The surface we are looking at is mostly helical, with a patch of nonpolar and aromatic side chains flanked by charged ones, many of them acidic. It belongs to a P-loop containing nucleoside triphosphate hydrolase from Hexamita inflata, and our binder covers it with two helices joined by a loop, 69 residues in all.

Here is the target sequence: MRTQINLTIMGSQNSNKNVILQDFVQNYNLNAEPIQQFNILKIIKDIPIMFQINYIETNFEHIDTFKTVMSESNVVIICFDSSQQETVDKVQYYIPLLKMTKQQILIVDTSSSFQQQNVQFVLYVKELLEEFQIQTIEKQNIVEKIVEYNLK

And here is the starting binder: MSEEEEEEERRNEEFARFLRRKLKLIEEQIEEFERKLEEDPEFYPEELEEVIRFLYRLKERFERKLERL

Predicted structure:
């Protein structure tokens, strides 16, 4: 029985990926390193789960670096803000690379409200992900959802 | 031209610019991956070929969308 989840959190600089990190890690300092690692024990539904998190601070534009980081993870969370075109560009950039991985991929829109979303960007990402059969996941309760997907 | 027609034309122009940006990124990514396949033939060659084929399909899809605008 596994009690460890190896998780990568990534997205462009303005994708608000720190919002997702905060659900796992309460006290942290981010630095300028390209990859930052966190080890956090959480008890979810009475099960102790160790999260080993790779937080990707910078955009990876090299396939070698992307593939290496992804291969060390059970779960990869890719963040975008549907009000920000740059973050949508990065989702598109990463999606073809997902065919090179067997990890669980979760795409998260971090926009603060439905009203701030650019409809064209939301529809574009949704259409693109349907071709890969990748589900978006809502940011609410993401820790519990990840545990449910990875227990058994 | 009515205000409704001007707004629709403006949205189409924004979407066309968006698609042209995506096409440029796709073309750059194809070049990067084709170069990687040639320079490092042991780096996941079957998967990389599949990704390249996908990128060509995606490019064609966006080119068709752009033609309809």
């Amino acid at each position: 029985m596994r009690t460890q989840i190896n998780l990568t959190i990534m997205g462009s600089q303005n994708s608000n990926k720190n919002v997702i990190l905060q659900d796992f890690v309460q006290n942290y300092n981010l630095n300028a390193e390209p990859i930052q690692q966190f080890n956090i024990l959480k008890i979810i539904k009475d099960i102790p789960i160790m999260f080993q998190i790779n937080y990707i601070e910078t955009n990876f534009e090299h396939i070698d670096t992307f593939k290496t980081v992804m291969s060390e993870s059970n779960v990869v969370i890719i963040c975008f803000d549907s009000s920000q075109q740059e973050t949508v560009d990065k989702v598109q950039y990463y999606i073809p690379l997902l065919k090179m991985t067997k990890q669980q991929i979760l795409i998260v829109d971090t926009s603060s409200s439905f009203q701030q979303q650019n409809v064209q960007f939301v529809l574009y990402v949704k259409e693109l992900l349907e071709e890969f059969q990748i589900q978006t996941i809502e940011k609410q309760n993401i820790v519990e959802k990840i545990v449910e997907y990875n227990l058994k | 031209m009515s205000e409704e027609e001007e707004e629709e034309e403006r949205r189409n122009e924004e979407f066309a610019r968006f698609l042209r940006r995506k096409l440029k990124l796709i073309e750059e990514q194809i070049e990067e991956f084709e170069r990687k396949l040639e320079e490092d033939p042991e780096f996941y060659p079957e998967e990389l070929e599949e990704v390249i084929r996908f990128l060509y399909r995606l490019k064609e899809r966006f080119e068709r969308k752009l033609e309809r605008l």

All the structures and binding effects we discuss are predicted by computation, and none is measured. Each design makes one or more replacements in the incumbent, the best binder so far, and is compared with it. Only a design that ranks higher takes its place.

## V51F

We begin in the binder's second helix with V51F. The valine rests against the target's P96 and M100. This design is predicted to bind more weakly, and it cannot be placed on the target with confidence. We have no contacts to inspect, but a plausible inference is that a space suited to valine cannot take a phenyl ring.

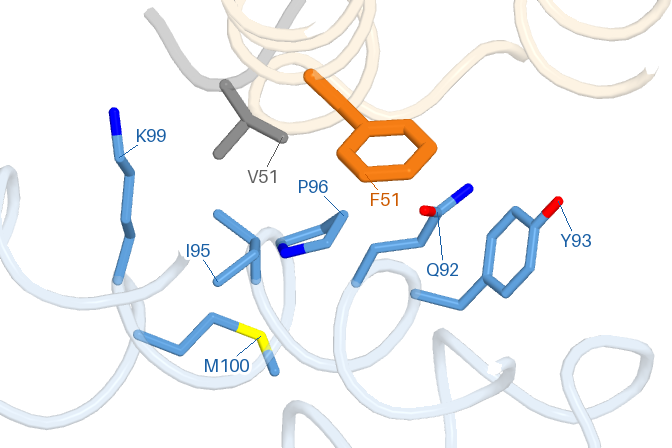
V51F near the target's P96 and M100, with the old side chain in gray, the new one in orange and target residues in blue. Dashes in these pictures mark polar contacts in a single prediction; some don't hold up in repeat predictions, and the text doesn't count them.

## K36T

In the first helix, K36T replaces a lysine that lies against the target's I63 and forms a salt bridge with D64. Predicted affinity is lower, and the binder's position becomes uncertain. Threonine is short, uncharged and poorly suited to helices, and this design alone cannot tell us which property matters.

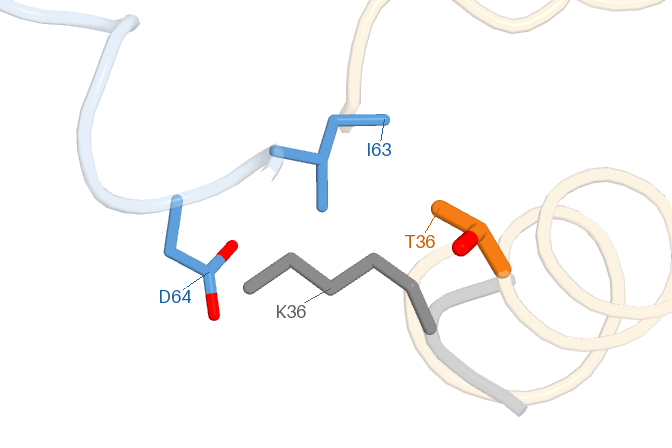
K36T with the target's I63 and D64.

## R57V

R57V takes an arginine in the second helix that pairs with the target's E131. The design ranks about level with the incumbent. Valine makes no lasting contact with the target, so this salt bridge appears dispensable, perhaps because the binder's R61 also reaches E131.

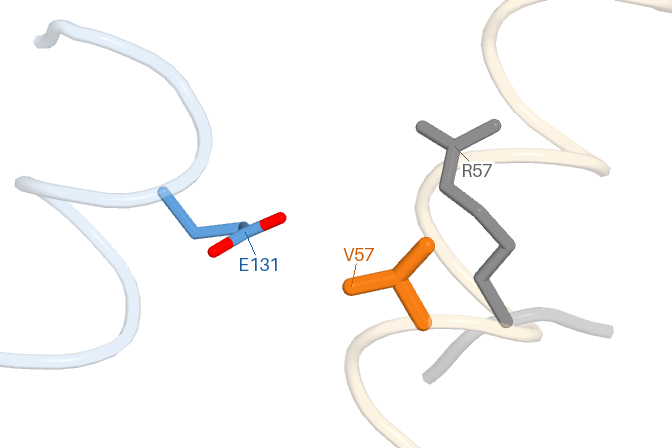
R57V with the target's E131.

## Q29L

Now consider Q29L, in the first helix. The glutamine leans on the target's Y93 and hydrogen bonds to its backbone. The replacement is computed to be unfavorable, and no reliable arrangement of the complex emerges. Leucine has similar bulk but no amide, so it probably leaves a backbone group covered and without a partner.

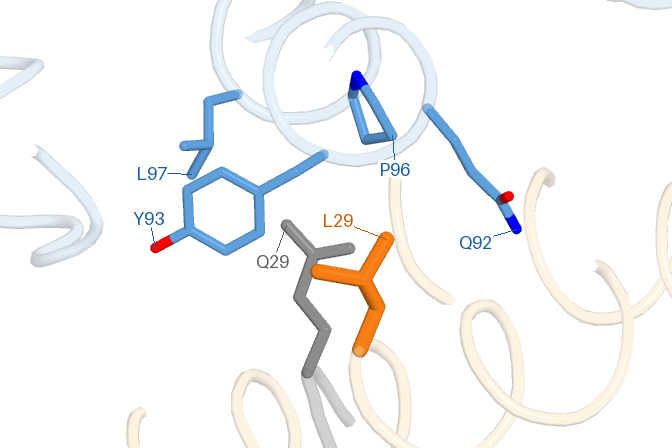
Q29L with the target's Q92, Y93, P96 and L97.

## L25Y

One helical turn earlier, L25Y replaces a leucine that sits against the target's D89. This is expected to reduce affinity, and the way the binder docks is left in doubt. Tyrosine could in principle hydrogen bond to an aspartate, but its ring may be too large for this spot.

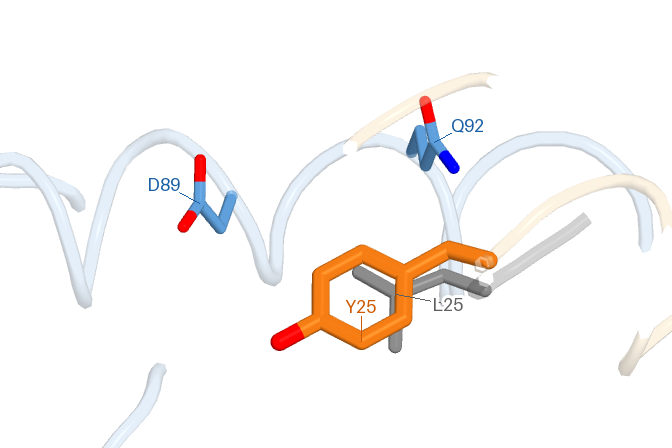
L25Y with the target's D89 and Q92.

## F54I

Back in the second helix, F54I replaces a ring that contacts the target's P96, K99, E131 and F132. The design is predicted to bind far more tightly and becomes the incumbent.

Isoleucine keeps only E131 and F132. Elsewhere, the binder's F33 gains contact with P96, and its D40 is no longer close to the like charge of the target's D64, although its Y44 and L58 lose contact with M100 and L128 respectively. The smaller side chain may let the helices settle more comfortably. Notice that touching more residues need not mean fitting better.

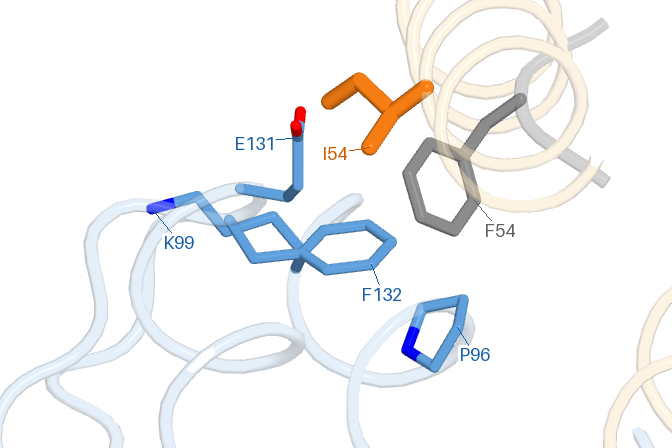
F54I with the target's P96, K99, E131 and F132.

## Y44E

Y44E lies in the binder's loop, where the tyrosine now touches the target's M70. Predicted affinity is essentially unchanged. The glutamate finds no steady partner, and other contacts shift: the binder's E47 gains a salt bridge to the target's K102, while its E32 loses a hydrogen bond to Y93. Gains and losses may simply cancel.

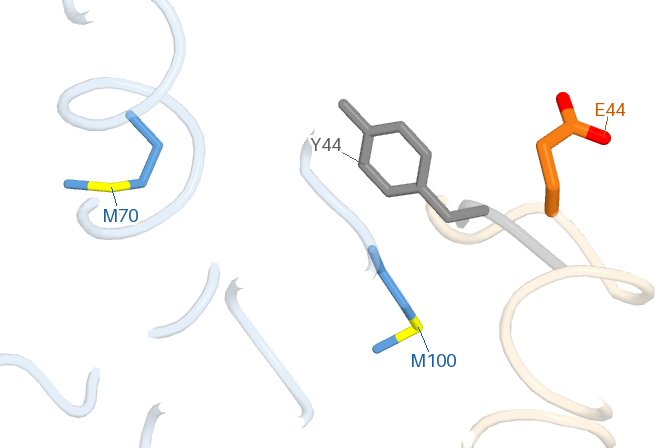
Y44E with the target's M70 and M100.

## F15E+K65R

F15E+K65R changes both helices. The phenylalanine contacts the target's Q120, and the lysine forms a salt bridge with E127. Together the replacements are expected to enhance affinity, and both are carried forward.

E15 only grazes Q120, which the binder's F18 now contacts, while R65 keeps the bridge to E127. Arginine offers a broader hydrogen-bonding group, and glutamate may suit a partly exposed position better than a ring does. Because they arrive together, we cannot credit either alone.

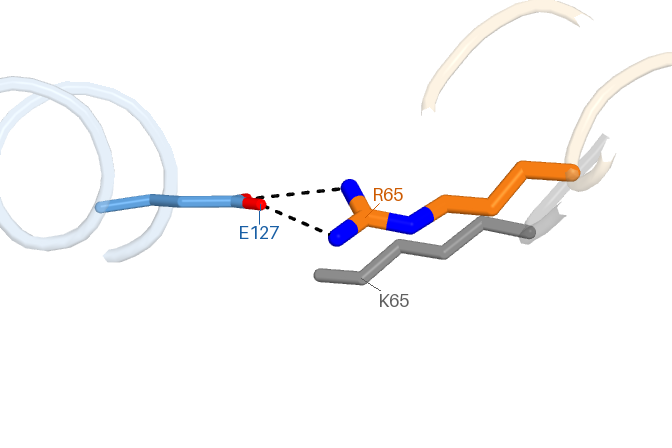
K65R with the target's E127.

## K22T

With K22T we return to the first helix. This lysine forms a salt bridge with the target's D89, a backbone hydrogen bond with Q92 and a contact with Y124. The replacement is computed to be neutral. Threonine keeps the Q92 and Y124 interactions and gives up the bridge. The binder's R21, which pairs with D89 in the starting design, may make that loss affordable.

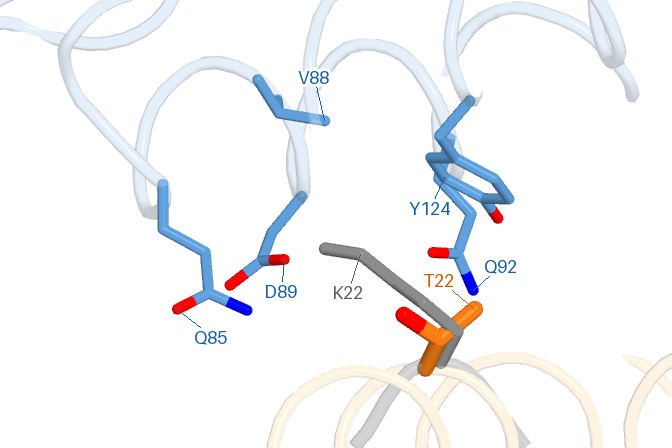
K22T with the target's D89, Q92 and Y124.

## K36Y

K36Y revisits the lysine that touches the target's I63 and pairs with D64. The design ranks much the same as the incumbent. Tyrosine keeps the I63 contact without the salt bridge, and the binder's F43 gains the target's F66 as its F33 loses I63. The threonine result therefore seems to reflect size or helix preference more than lost charge.

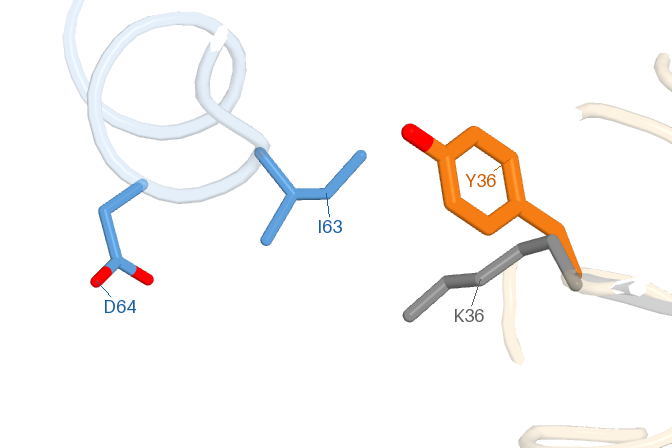
K36Y with the target's I63 and D64.

## F62L

Late in the second helix, F62L replaces a ring lying against the target's Y124 and E127. Predicted affinity is higher, so this is our new incumbent. Leucine stays on Y124 and releases E127, and the binder's E32 gains a hydrogen bond to the backbone of the target's I63. Perhaps leucine supplies enough nonpolar surface for the tyrosine without crowding the glutamate.

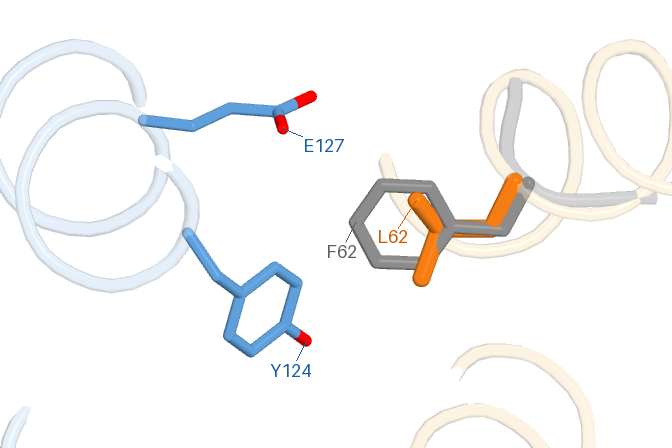
F62L with the target's Y124 and E127.

## K22Q

K22Q again replaces the lysine that bridges to the target's D89 and contacts Q92 and Y124. It is expected to leave affinity about where it is. Glutamine makes a hydrogen bond to D89 in place of the salt bridge, and keeps the backbone bond with Q92 and the Y124 contact. As with threonine, a neutral polar residue seems sufficient.

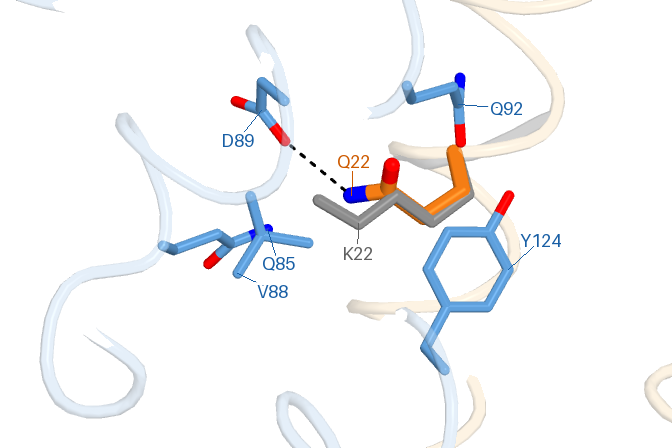
K22Q with the target's D89, Q92 and Y124.

## K22D+L62V

K22D+L62V changes that same lysine, beside the target's D89, Q92 and Y124, together with the leucine that also rests on Y124. The design ranks far lower, and the predicted complex is unreliable. Aspartate would bring a negative charge toward D89, while valine could fall short of Y124, and neither favors a helix. Either replacement, or both, may be responsible.

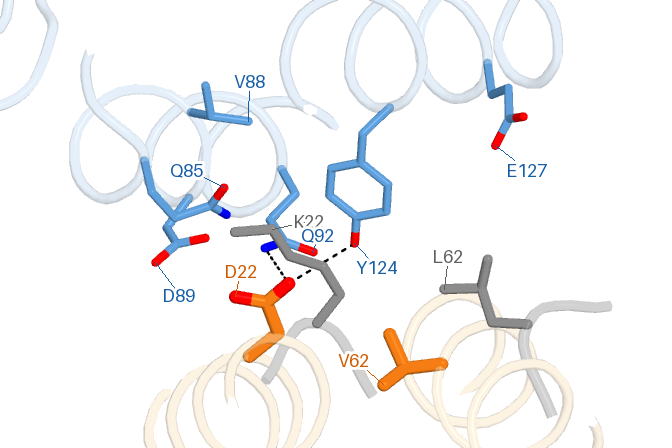
K22D+L62V with the target's D89, Q92, Y124 and E127.

## K36Y with L62

We now see K36Y in an incumbent that carries L62, where the lysine still touches the target's I63 and pairs with D64. Once more, predicted affinity hardly moves. Tyrosine holds on to I63, and the binder's D40 gains a salt bridge with the target's K67, while its E32 and F33 lose their I63 contacts. This looks like an even trade.

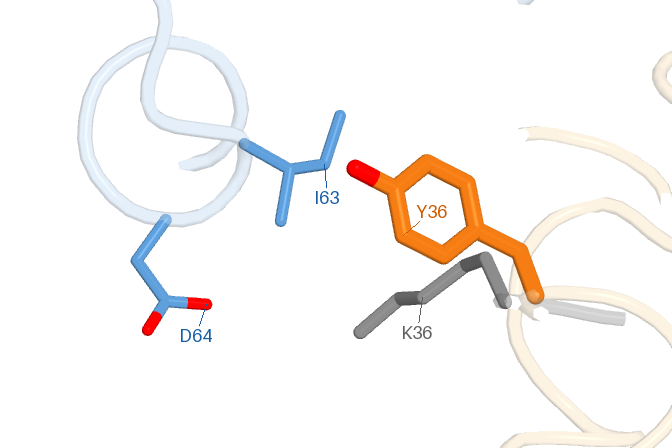
K36Y with the target's I63 and D64.

## R65Y

Near the end of the second helix, R65Y replaces the arginine paired with the target's E127. The design is predicted to bind more weakly. Tyrosine makes no persistent contact with the target, which suggests that the lost salt bridge is worth more than anything a ring can offer here.

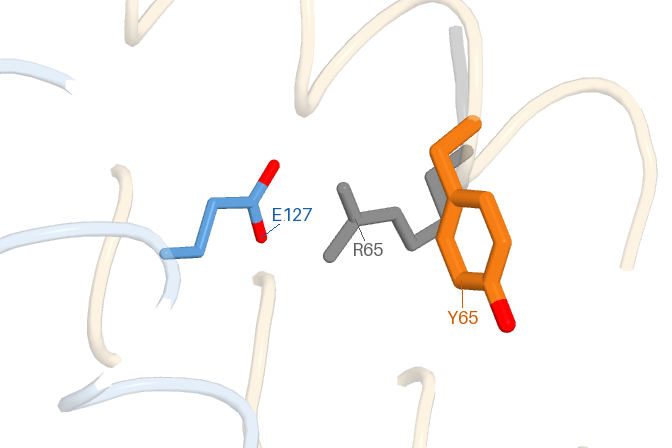
R65Y with the target's E127.

## R65M

R65M puts a long, flexible, uncharged side chain in place of the same partner of the target's E127. This replacement is computed to be unfavorable. Methionine only brushes the glutamate. Taken with the tyrosine result, that points to positive charge as what this position contributes.

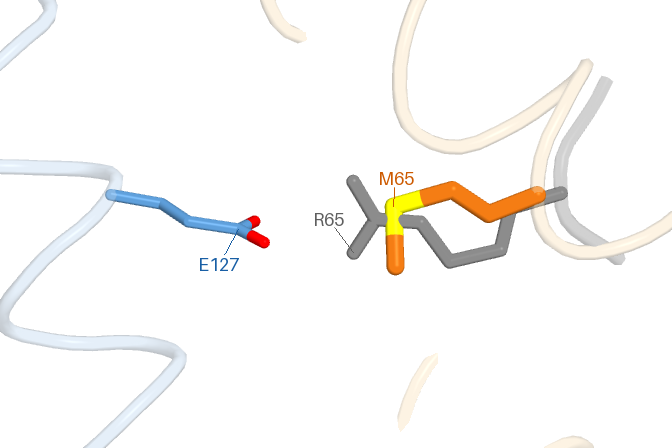
R65M with the target's E127.

## L58G

L58G removes a side chain in the second helix that makes only light contact with the target's Y124, E127, L128 and E131. The design ranks lower. Glycine has no steady contact with the target, and the binder's V51 loses its contact with K99. Light contacts may add up, but glycine also tends to destabilize helices, so the cost could lie within the binder itself.

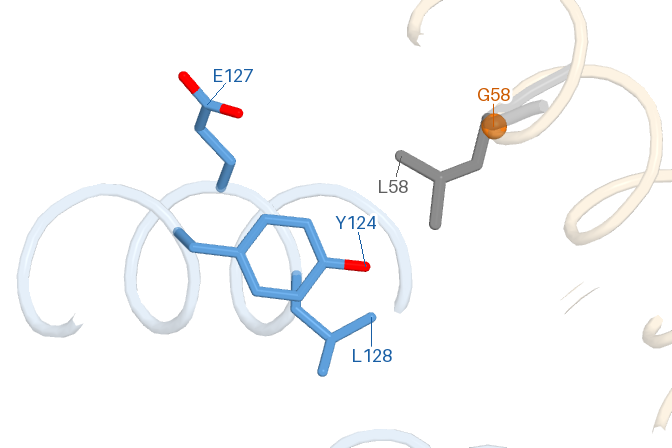
L58G with the target's Y124, E127 and L128.

## K36M

K36M replaces the first-helix lysine that contacts the target's I63 and D64. The design is predicted to bind about as tightly as the incumbent. Methionine just skims I63 and M100, and the binder's D40 pairs with the target's K67, as it does in the preceding tyrosine design. Larger side chains thus seem tolerated here with or without a charge.

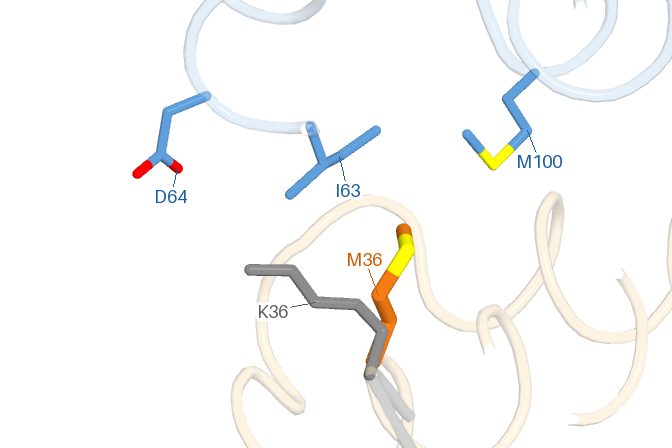
K36M with the target's I63, D64 and M100.

## What this target wants

The best design overall carries F15E+F54I+F62L+K65R. It ranks far higher than the start, and its interface is predicted with confidence.

Its sequence is: MSEEEEEEERRNEEEARFLRRKLKLIEEQIEEFERKLEEDPEFYPEELEEVIRILYRLKERLERRLERL

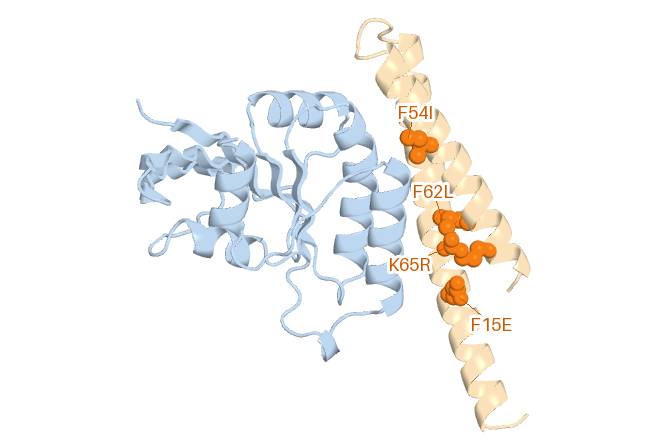
The final complex, with the target in pale blue, the binder in pale orange and the side chains that differ from the start as orange spheres.

The predictions favor moderately sized aliphatic residues along the binder's second helix: valine at 51 against the target's P96, isoleucine at 54 against F132, and leucine at 62 against Y124, with leucine kept at 58. They also favor a positive charge at 65, facing the target's E127.

In the first helix, they favor keeping leucine at 25 and the glutamine at 29 that hydrogen bonds to the backbone of the target's Y93. The binder's F18, R21, E32, F33, L55 and R61 also form part of the modelled interface, though no replacement tests them. There is more freedom at binder positions 22, 36 and 57, where salt bridges can each be given up at little predicted cost, and at 44 in the loop.

The predictions argue against aromatic rings at 25, 51, 54 and 62, leucine at 29, threonine at 36, glycine at 58, an uncharged residue at 65, and the combination of aspartate at 22 with valine at 62. Above all, they favor side chains sized to the space this surface offers, even when a larger one would touch more of it.